A lone glutamate stands out on this patch of a DUF3303 domain-containing protein from Synechococcales. It is the only charged residue in a site made of helical surfaces, a largely nonpolar loop and a tryptophan on a strand. The binder was a nanobody, numbered here sequentially along its chain. All the structures and binding effects below were predicted by computation, and none was measured.

Target sequence: MERLVDAHIACIQGVPGHRVIASLECKVKGPSGLLMTFLMHWQFKTGYHEKAARQFMATGAPFPVCTSWKRFHAPGSVEGWILVETDDAAVCYEHAAEWAEYLDWKVSPVFTDEQAGPLIGKVYS

Starting nanobody: QVQLQESGGGLVQAGGSLRLSCAASRSNIQFSAMNWYRQPPGMQRELVATIKAFGDTDYADSVKGRFTISRDRARNTVYLQMNSLKPEDTGVYYCNAERLRPLSEEAEQYWGQGTQVTVSS

Predicted structure:
């Protein structure tokens, strides 16, 4: 907010005079810090197979910046999954929303055995 | 905020080879396509080679068989291997990246500042 106009010039330096880069790279550190894993399941809406495929090929379906992601297609690409690691769940919302005309989504937080085991033990001790 | 930086240009004799590189300033941004353009002296900029998000490539007829575009995804860097160079390949070579989102009618365009390639006969 007001920081965009003021002090951040100090944090970038390299650019005397209000150049473009200094302000644009001064990002807000969100409440993140907790890395989470999401499994995003998608499937084509009925009647949108060709349109979705054409958009996929045209755009490459870039995923928002996050720690890591990988996309998997079931045979025929009529459904698939994206495994996402991120400290900002908004990336999952953004991607799903951009494709919502073509795809139905189910996005779930997921946990490994190493994460879930202690929690299971805590709940059922 | 994304900047493209070309390198690898220079002087070379006809029949020689050069390899151009173009690195994106952020390794974690993905593009729909990455392209090489060139601007010959006194002429307009023209598309030379394209590599699309999933690896499909395309080339201008004048360079097919002599030029190869490739990409290192980990470094977010695209290359242009130019073999069997001819004087008519002389020009400023520009790296370009496109980022097309499904809700947009136009791709975001990112351009490098160019690198000079001069092929002497």
């Amino acid at each position: 907010m007001e920081r965009l106009v003021d002090a951040h010039i100090a944090c970038i330096q390299g650019v005397p005079g209000h150049r473009v880069i200094a302000s644009l790279e001064c990002k807000v550190k969100g409440p993140s810090g907790l890395l989470m894993t999401f499994l995003m399941h998608w499937q084509f809406k009925t009647g949108y197979h060709e349109k979705a495929a054409r958009q996929f090929m045209a755009t490459g379906a870039p995923f928002p910046v996050c720690t890591s992601w990988k996309r998997f297609h079931a045979p025929g690409s009529v459904e698939g999954w994206i495994l996402v690691e991120t400290d900002d769940a908004a990336v999952c919302y953004e991607h799903a929303a951009e494709w919502a005309e073509y795809l139905d989504w189910k996005v779930s937080p997921v946990f490994t055995d190493e994460q879930a085991g202690p929690l299971i033990g805590k709940v059922y001790s | 905020q994304v900047q493209l930086q070309e390198s690898g240009g220079g002087l070379v004799q006809a029949g020689g080879s050069l390899r151009l590189s173009c690195a994106a300033s952020r390794s974690n941004i993905q593009f729909s396509a990455m392209n090489w353009y060139r601007q010959p002296p006194g002429m307009q900029r023209e598309l030379v080679a394209t590599i699309k998000a999933f690896g499909d490539t395309d080339y201008a007829d004048s360079v097919k068989g002599r030029f190869t575009i490739s990409r290192d995804r980990a470094r977010n860097t695209v290359y242009l291997q130019m073999n069997s160079l001819k004087p008519e390949d002389t020009g400023v070579y520009y790296c370009n990246a496109e980022r097309l989102r499904p809700l947009s009618e136009e791709a975001e365009q990112y351009w490098g500042q160019g690198t000079q390639v001069t092929v002497s006969s």

At the start, the nanobody's CDR1 touched target Thr59 and Trp69, CDR2 met the end of a helix, and CDR3 reached the glutamate, Glu98. Each mutant was built on the best design so far, called the parent.

## Q30Y and F54R

In CDR1, Gln30 lay against target Trp69, while CDR2's Phe54 covered target Phe56, Met57 and Gly60. Replacing both lowered predicted affinity sharply, and the starting design remained the parent. No reliable binding pose emerged. A charged arginine probably suited that nonpolar patch poorly, though the tyrosine may have contributed.

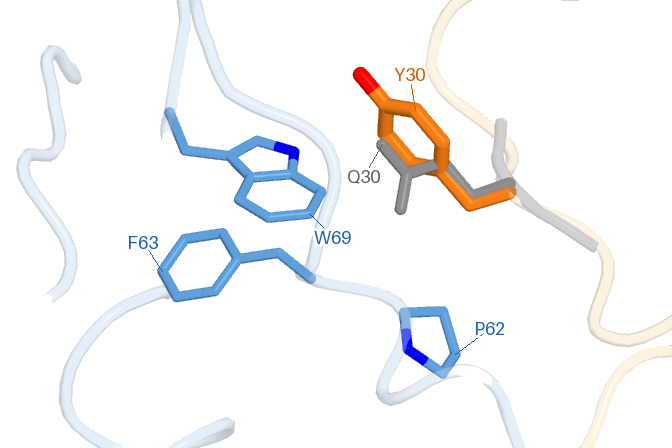
Q30Y laid onto the parent's pose near target Pro62, Phe63 and Trp69, with the old side chain gray, the new one orange and target residues blue. These views use one predicted model apiece and draw its polar contacts as dashes; only those that persist from model to model count as bonds in the text.

## R101S and Q109E

Both substitutions fell in CDR3, where Arg101 formed a salt bridge with target Glu98 and Gln109 had no lasting contact. The prediction placed this mutant above the parent, and both changes were kept. Ser101 hydrogen-bonded to Glu98, while Glu109 stayed off the target. A short hydroxyl side chain may satisfy the glutamate without the cost of pinning down a flexible arginine, although Q109E could share the credit.

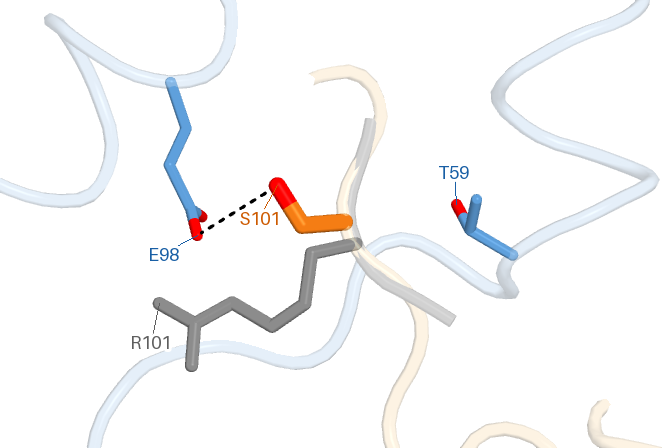
R101S beside target Thr59 and Glu98.

## N28H and S101K

CDR1's Asn28 hydrogen-bonded to the backbone of target Cys66, and Ser101 to Glu98. This variant probably bound far less strongly and was dropped. His28 bonded with target Thr67 and Trp69 through the backbone and touched Ser68, and binder Arg99 gained a bond to the backbone of target Phe63. Lys101, however, only grazed target Gln55 and Glu98, suggesting that an opposite charge alone could not replace a well-placed hydrogen bond.

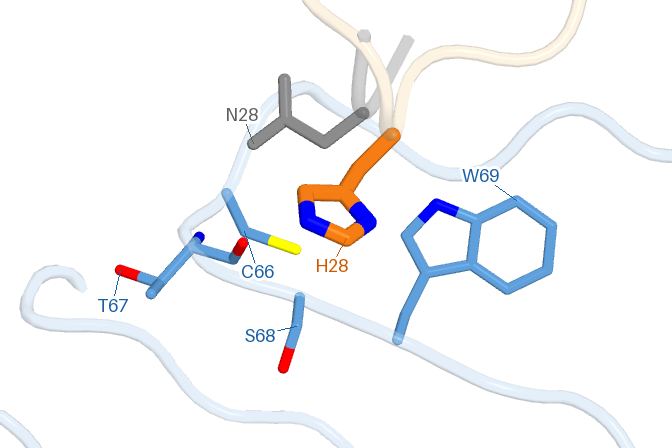
N28H with target Cys66, Thr67, Ser68 and Trp69, the old binder laid onto the new pose.

## S32D and F54N

Ser32 in CDR1 rested on target Thr59 and bonded to its backbone, and Phe54 covered the neighbouring nonpolar patch. The pair hurt predicted binding badly, so the parent stood. The complex had no dependable pose. Aspartate normally lacks serine's ability to donate a hydrogen bond, and asparagine offers little nonpolar surface, so either could have been responsible.

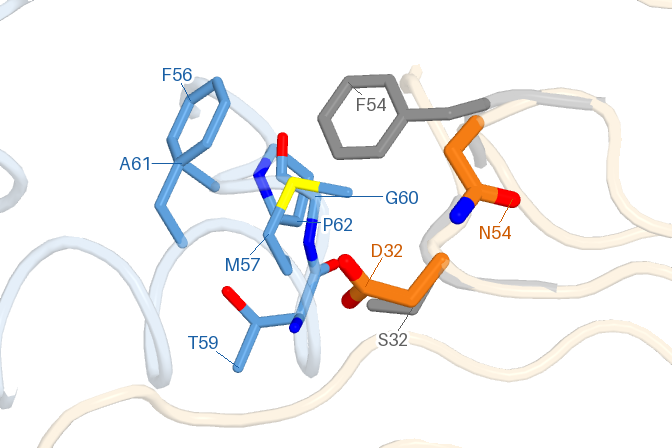
F54N and S32D laid onto the parent's pose near target Phe56, Met57, Thr59, Gly60 and Pro62.

## N28I and P102V

Asn28 held the backbone of target Cys66, and CDR3's Pro102 nestled against target Gln55, Glu98, Trp99 and Tyr102. With both replaced, computed affinity fell steeply, and neither change was kept. Val102 retained those neighbours and added a backbone bond to Glu98, but Ile28 lost touch with the target. Binder Ile29 moved from target Val65 to Trp69, and Gln30 left Pro62 and Trp69. That disturbance of CDR1 may have been the cost.

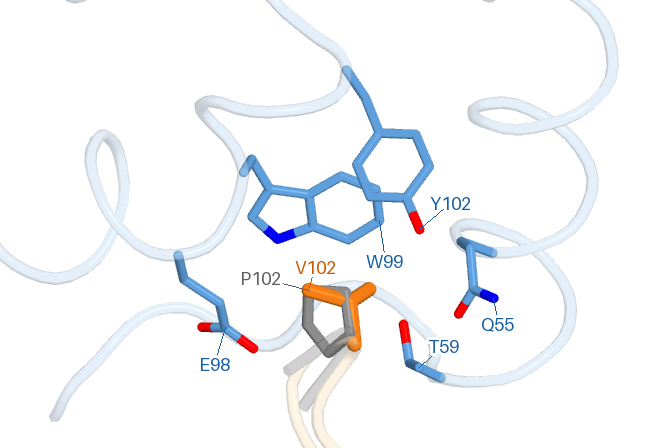
P102V among target Gln55, Thr59, Glu98, Trp99 and Tyr102.

## F31W, S32T and S101R

CDR1's Phe31 had no steady target contact, whereas Ser32 and Ser101 bonded to target Thr59 and Glu98, respectively. Modelling put the triple mutant far below the parent, and it was discarded. No convincing pose was found. All three side chains grew, so crowding was plausible, but no single culprit could be identified.

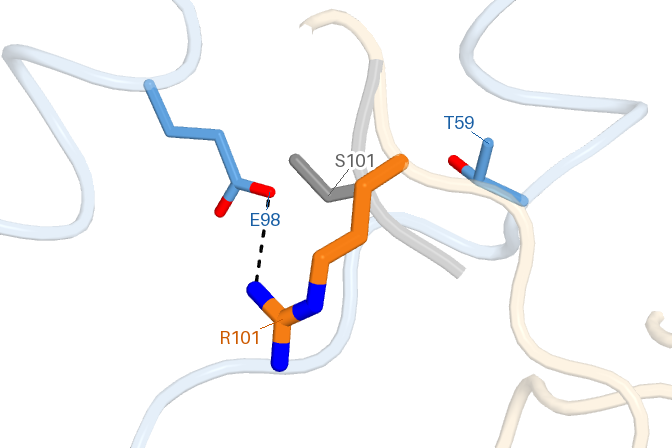
S101R near target Thr59 and Glu98.

## I29N and L103F

Ile29 in CDR1 leaned on target Val65, and Leu103 in CDR3 on Glu98. The variant was expected to bind much more weakly, leaving the parent in place. Phe103 still met Glu98, but Asn29 only brushed target Pro62, Phe63 and Trp69. The pose shifted, Gln30 lost its packing, and Ser101 lost its hydrogen bond. Removing a nonpolar partner for Val65 may have loosened the whole arrangement.

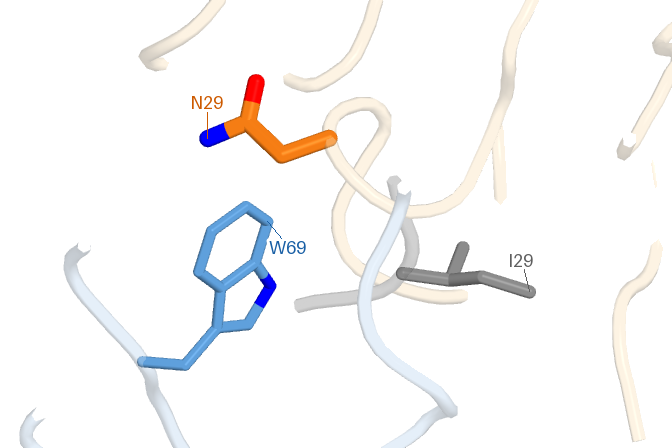
I29N near target Trp69, the old binder laid onto the new pose.

## L100R and S104K

In CDR3, Leu100 sat against target Thr59, and Ser104 made no regular contact. These substitutions helped predicted binding, and the mutant became the parent. Arg100 still lay on Thr59, presumably using its hydrocarbon stem much as leucine had, while Lys104 stayed clear. Both added positive charge, but the contacts did not explain the gain.

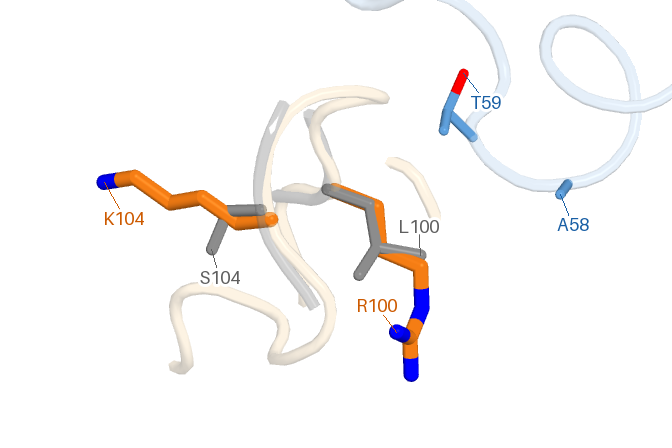
L100R and S104K with target Ala58 and Thr59.

## Q30L and P102Q

Gln30 touched target Pro62 and Trp69, while Pro102 contacted Gln55, Glu98, Trp99 and Tyr102. Changing them lowered modelled affinity, so both were left as they were. Leu30 added target Gly60 to its neighbours, and binder Asn28 gained a backbone bond to Trp69. Gln102 hydrogen-bonded to Glu98 but lost target Tyr102. As with valine, extra bonding brought no net benefit, perhaps because proline's rigid ring helped shape CDR3.

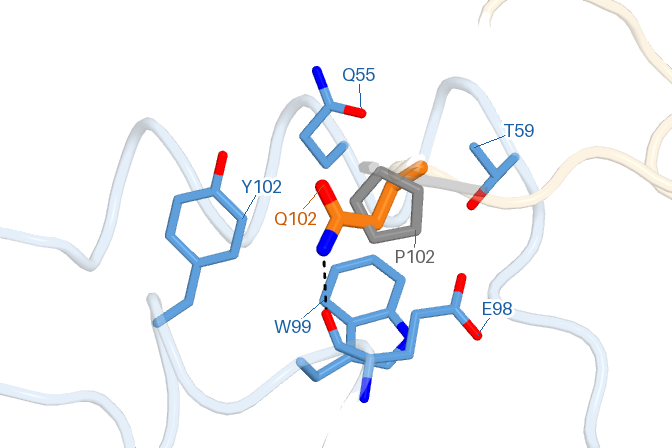
P102Q among target Gln55, Thr59, Glu98, Trp99 and Tyr102.

## A53L, F54T and P102M

CDR2's Ala53 skimmed target Gly60, Phe54 covered Phe56, Met57 and Gly60, and Pro102 lay between Gln55 and the Glu98 helix. The calculation ranked this mutant far beneath the parent, and it went no further. Its pose could not be placed with confidence, as in both earlier mutants lacking Phe54. That pattern pointed to the aromatic ring as an anchor, although it was never replaced alone.

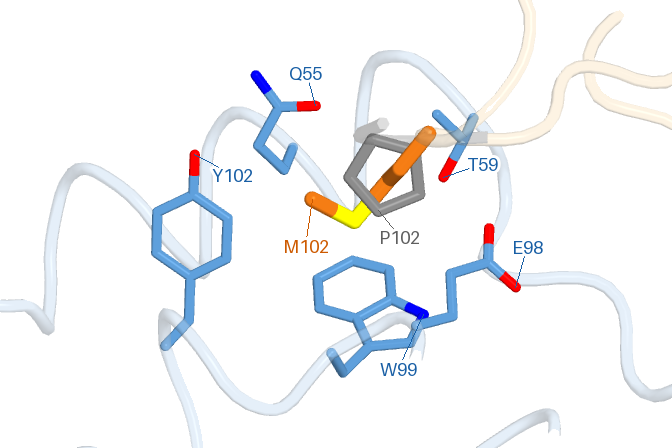
P102M near target Gln55, Thr59, Glu98, Trp99 and Tyr102.

## D56I and A107P

Neither Asp56 in CDR2 nor Ala107 in CDR3 had a persistent target contact. The variant probably bound about as strongly as the parent, which was retained. Ile56 just reached target Met57, and Pro107 stayed away from the interface. So faint a nonpolar contact apparently counted for little.

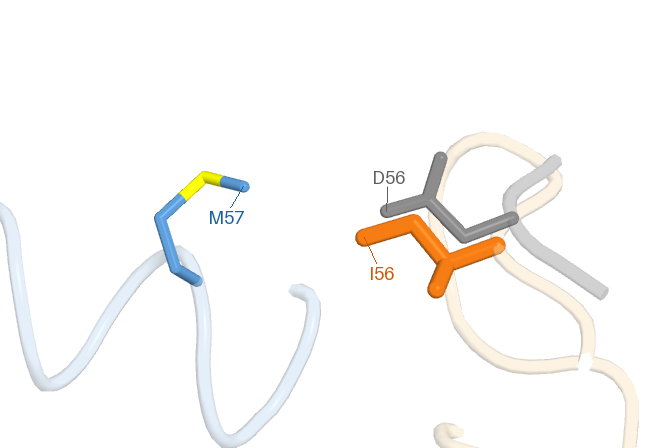
D56I beside target Met57.

## N28D and E108Y

Asn28 bonded to the backbone of target Cys66, while CDR3's Glu108 made no steady contact. The pair left predicted binding essentially unchanged and was not carried forward. Asp28 gave up the bond and only grazed target Val65, and Tyr108 found no partner. The Cys66 bond therefore looked dispensable, and its loss alone probably did not explain the earlier results with histidine and isoleucine.

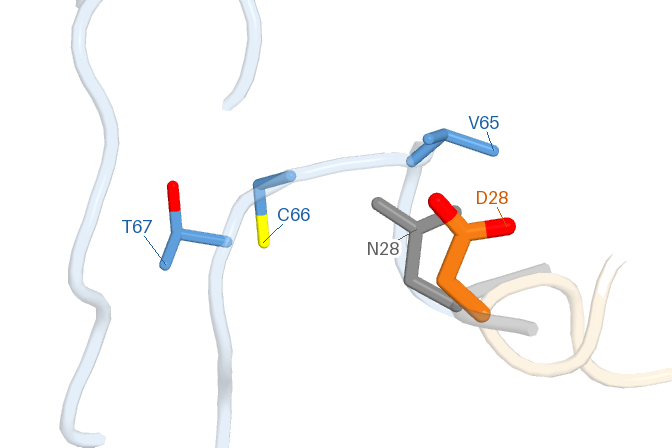
N28D near target Val65, Cys66 and Thr67.

## R99V and S101N

In CDR3, Arg99 lay on target Pro62, and Ser101 bonded to Glu98. Computed affinity dropped heavily with this pair, and the parent stayed. Val99 still touched Pro62 and Asn101 touched Glu98, but the hydrogen bond disappeared and the pose moved. Serine's geometry may have mattered more than polarity alone, though the shorter side chain at 99 could also have unsettled the loop.

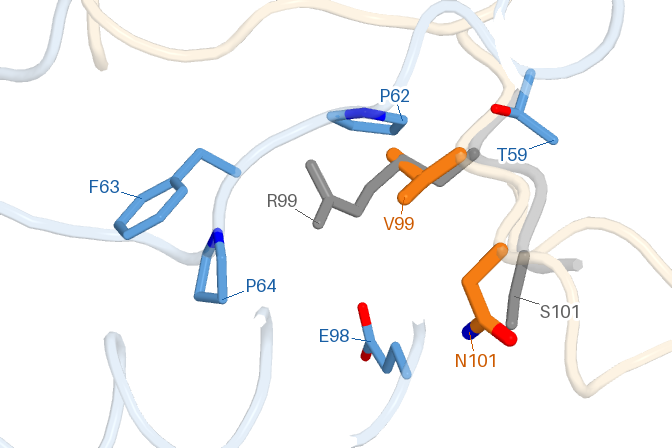
S101N and R99V with target Thr59, Pro62, Phe63, Pro64 and Glu98.

## R100L and S101R

Arg100 rested on target Thr59 and Ser101 bonded to Glu98, and this mutant returned both to their starting identities. It placed below the parent in the prediction and was set aside. Leu100 kept the Thr59 contact, Arg101 restored the salt bridge, and Gln30 gained a bond to the backbone of target Gly60. However, binder Pro102 lost target Tyr102, and Leu103 lost Glu98. A bulky residue at 101 may have displaced its neighbours.

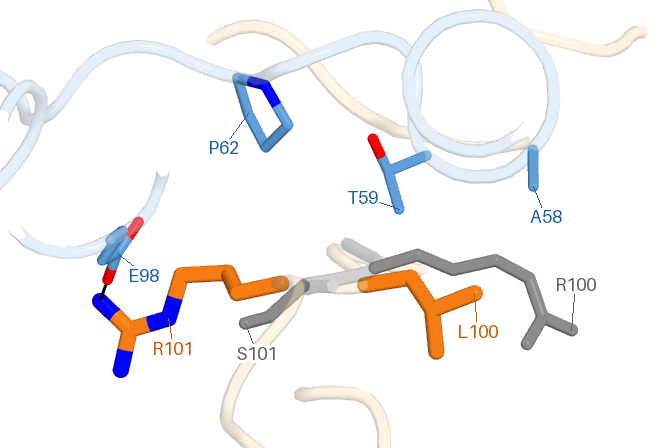
R100L and S101R with target Ala58, Thr59, Pro62 and Glu98.

## I29Y, K52N and D56I

Ile29 contacted target Val65, while CDR2's Lys52 and Asp56 had no stable contacts. The variant was predicted to bind more strongly, and all three substitutions passed into the new parent. Tyr29 kept the Val65 contact, whereas Asn52 and Ile56 stayed off the target. Unlike the earlier asparagine, tyrosine offered a broad nonpolar face, making it a plausible contributor, but its effect was not isolated.

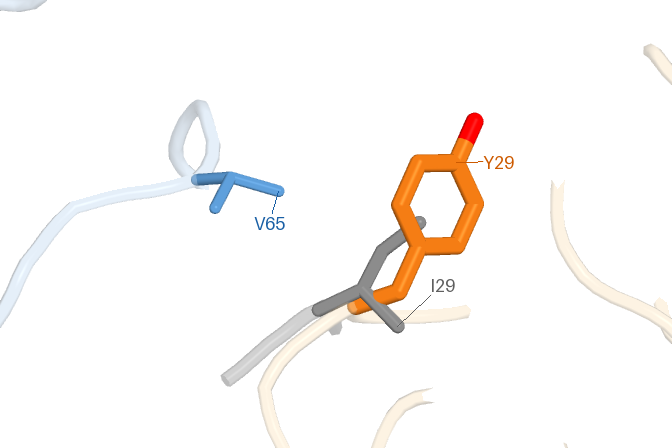
I29Y against target Val65.

## R26W and N28W

In this parent's CDR1, Arg26 lay against target Val65, and Asn28 lightly touched Val65 and Cys66. Two tryptophans hurt modelled binding, and neither was adopted. The pose shifted, and neither ring made a lasting target contact. They may have been too bulky to settle along this loop.

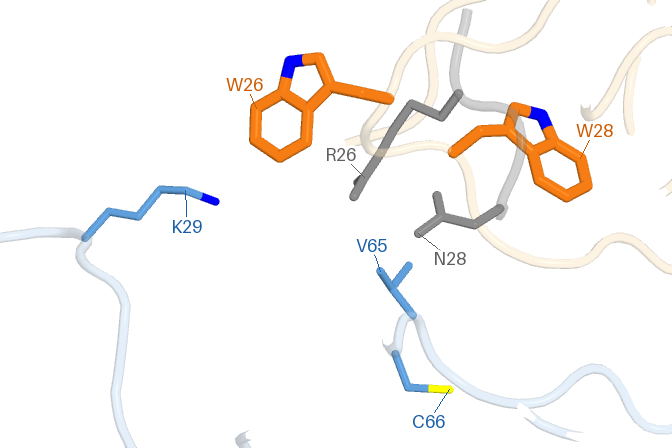
R26W and N28W with target Lys29, Val65 and Cys66.

## I56L, R99K and L103G

Binder Ile56 had no regular contact, Arg99 rested on target Pro62, and Leu103 on Glu98. Together, the substitutions reduced expected affinity, so the parent was kept. Leu56 remained free and Lys99 still met Pro62. Gly103 traded the Glu98 contact for a backbone bond to target Gln55. Lost packing and a more flexible CDR3 could account for the decline.

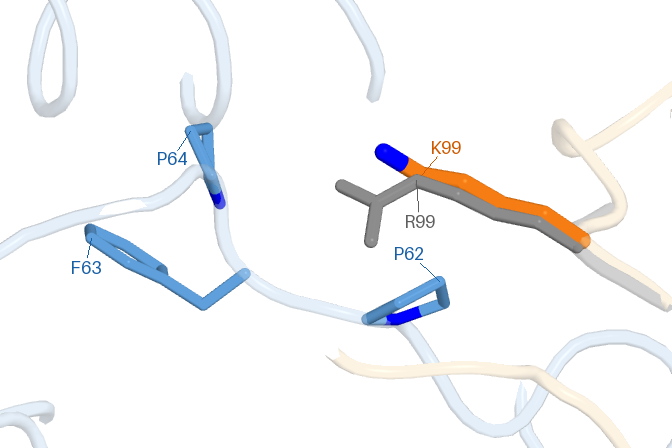
R99K near target Pro62, Phe63 and Pro64.

## What this target wants

The best design carried I29Y, K52N, D56I, L100R, R101S, S104K and Q109E. Its modelled interface was confident, and its predicted binding was far better than the start's.

Final nanobody: QVQLQESGGGLVQAGGSLRLSCAASRSNYQFSAMNWYRQPPGMQRELVATINAFGITDYADSVKGRFTISRDRARNTVYLQMNSLKPEDTGVYYCNAERRSPLKEEAEEYWGQGTQVTVSS

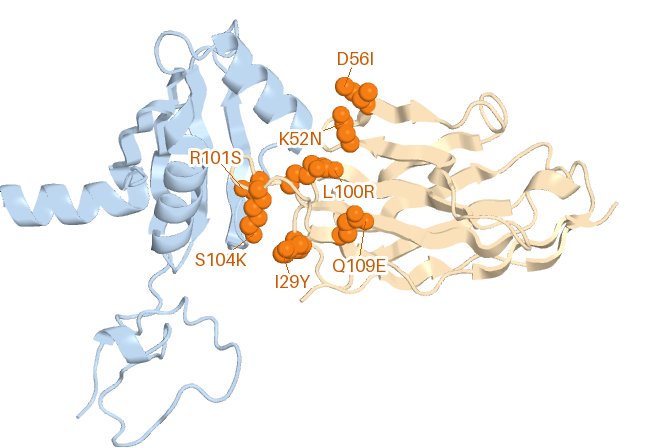
The final complex, with the target pale blue, the binder pale orange and side chains that differ from the start as orange spheres.

The predictions favored an aromatic Phe54 over target Phe56, Met57 and Gly60, and a rigid Pro102 against target Gln55, Glu98, Trp99 and Tyr102. Glu98 was best served by a small hydrogen-bond donor, Ser101, with nonpolar Leu103 alongside. Target Thr59 took a backbone bond from Ser32 and packing from Arg100. Along the target's loop, the models favored side chains with ample packing surface: Arg26 and Tyr29 on Val65, Arg99 on Pro62, and Gln30 spanning Pro62 and Trp69.

Because substitutions always came in groups, these preferences remain inferences. The predictions argued against polar or charged replacements for Phe54, asparagine at 29, larger side chains at 32 or 101, and paired tryptophans at 26 and 28. They also argued against giving up Pro102 or Leu103 for an extra hydrogen bond, since neither new bonds nor a salt bridge to the lone glutamate guaranteed better predicted binding.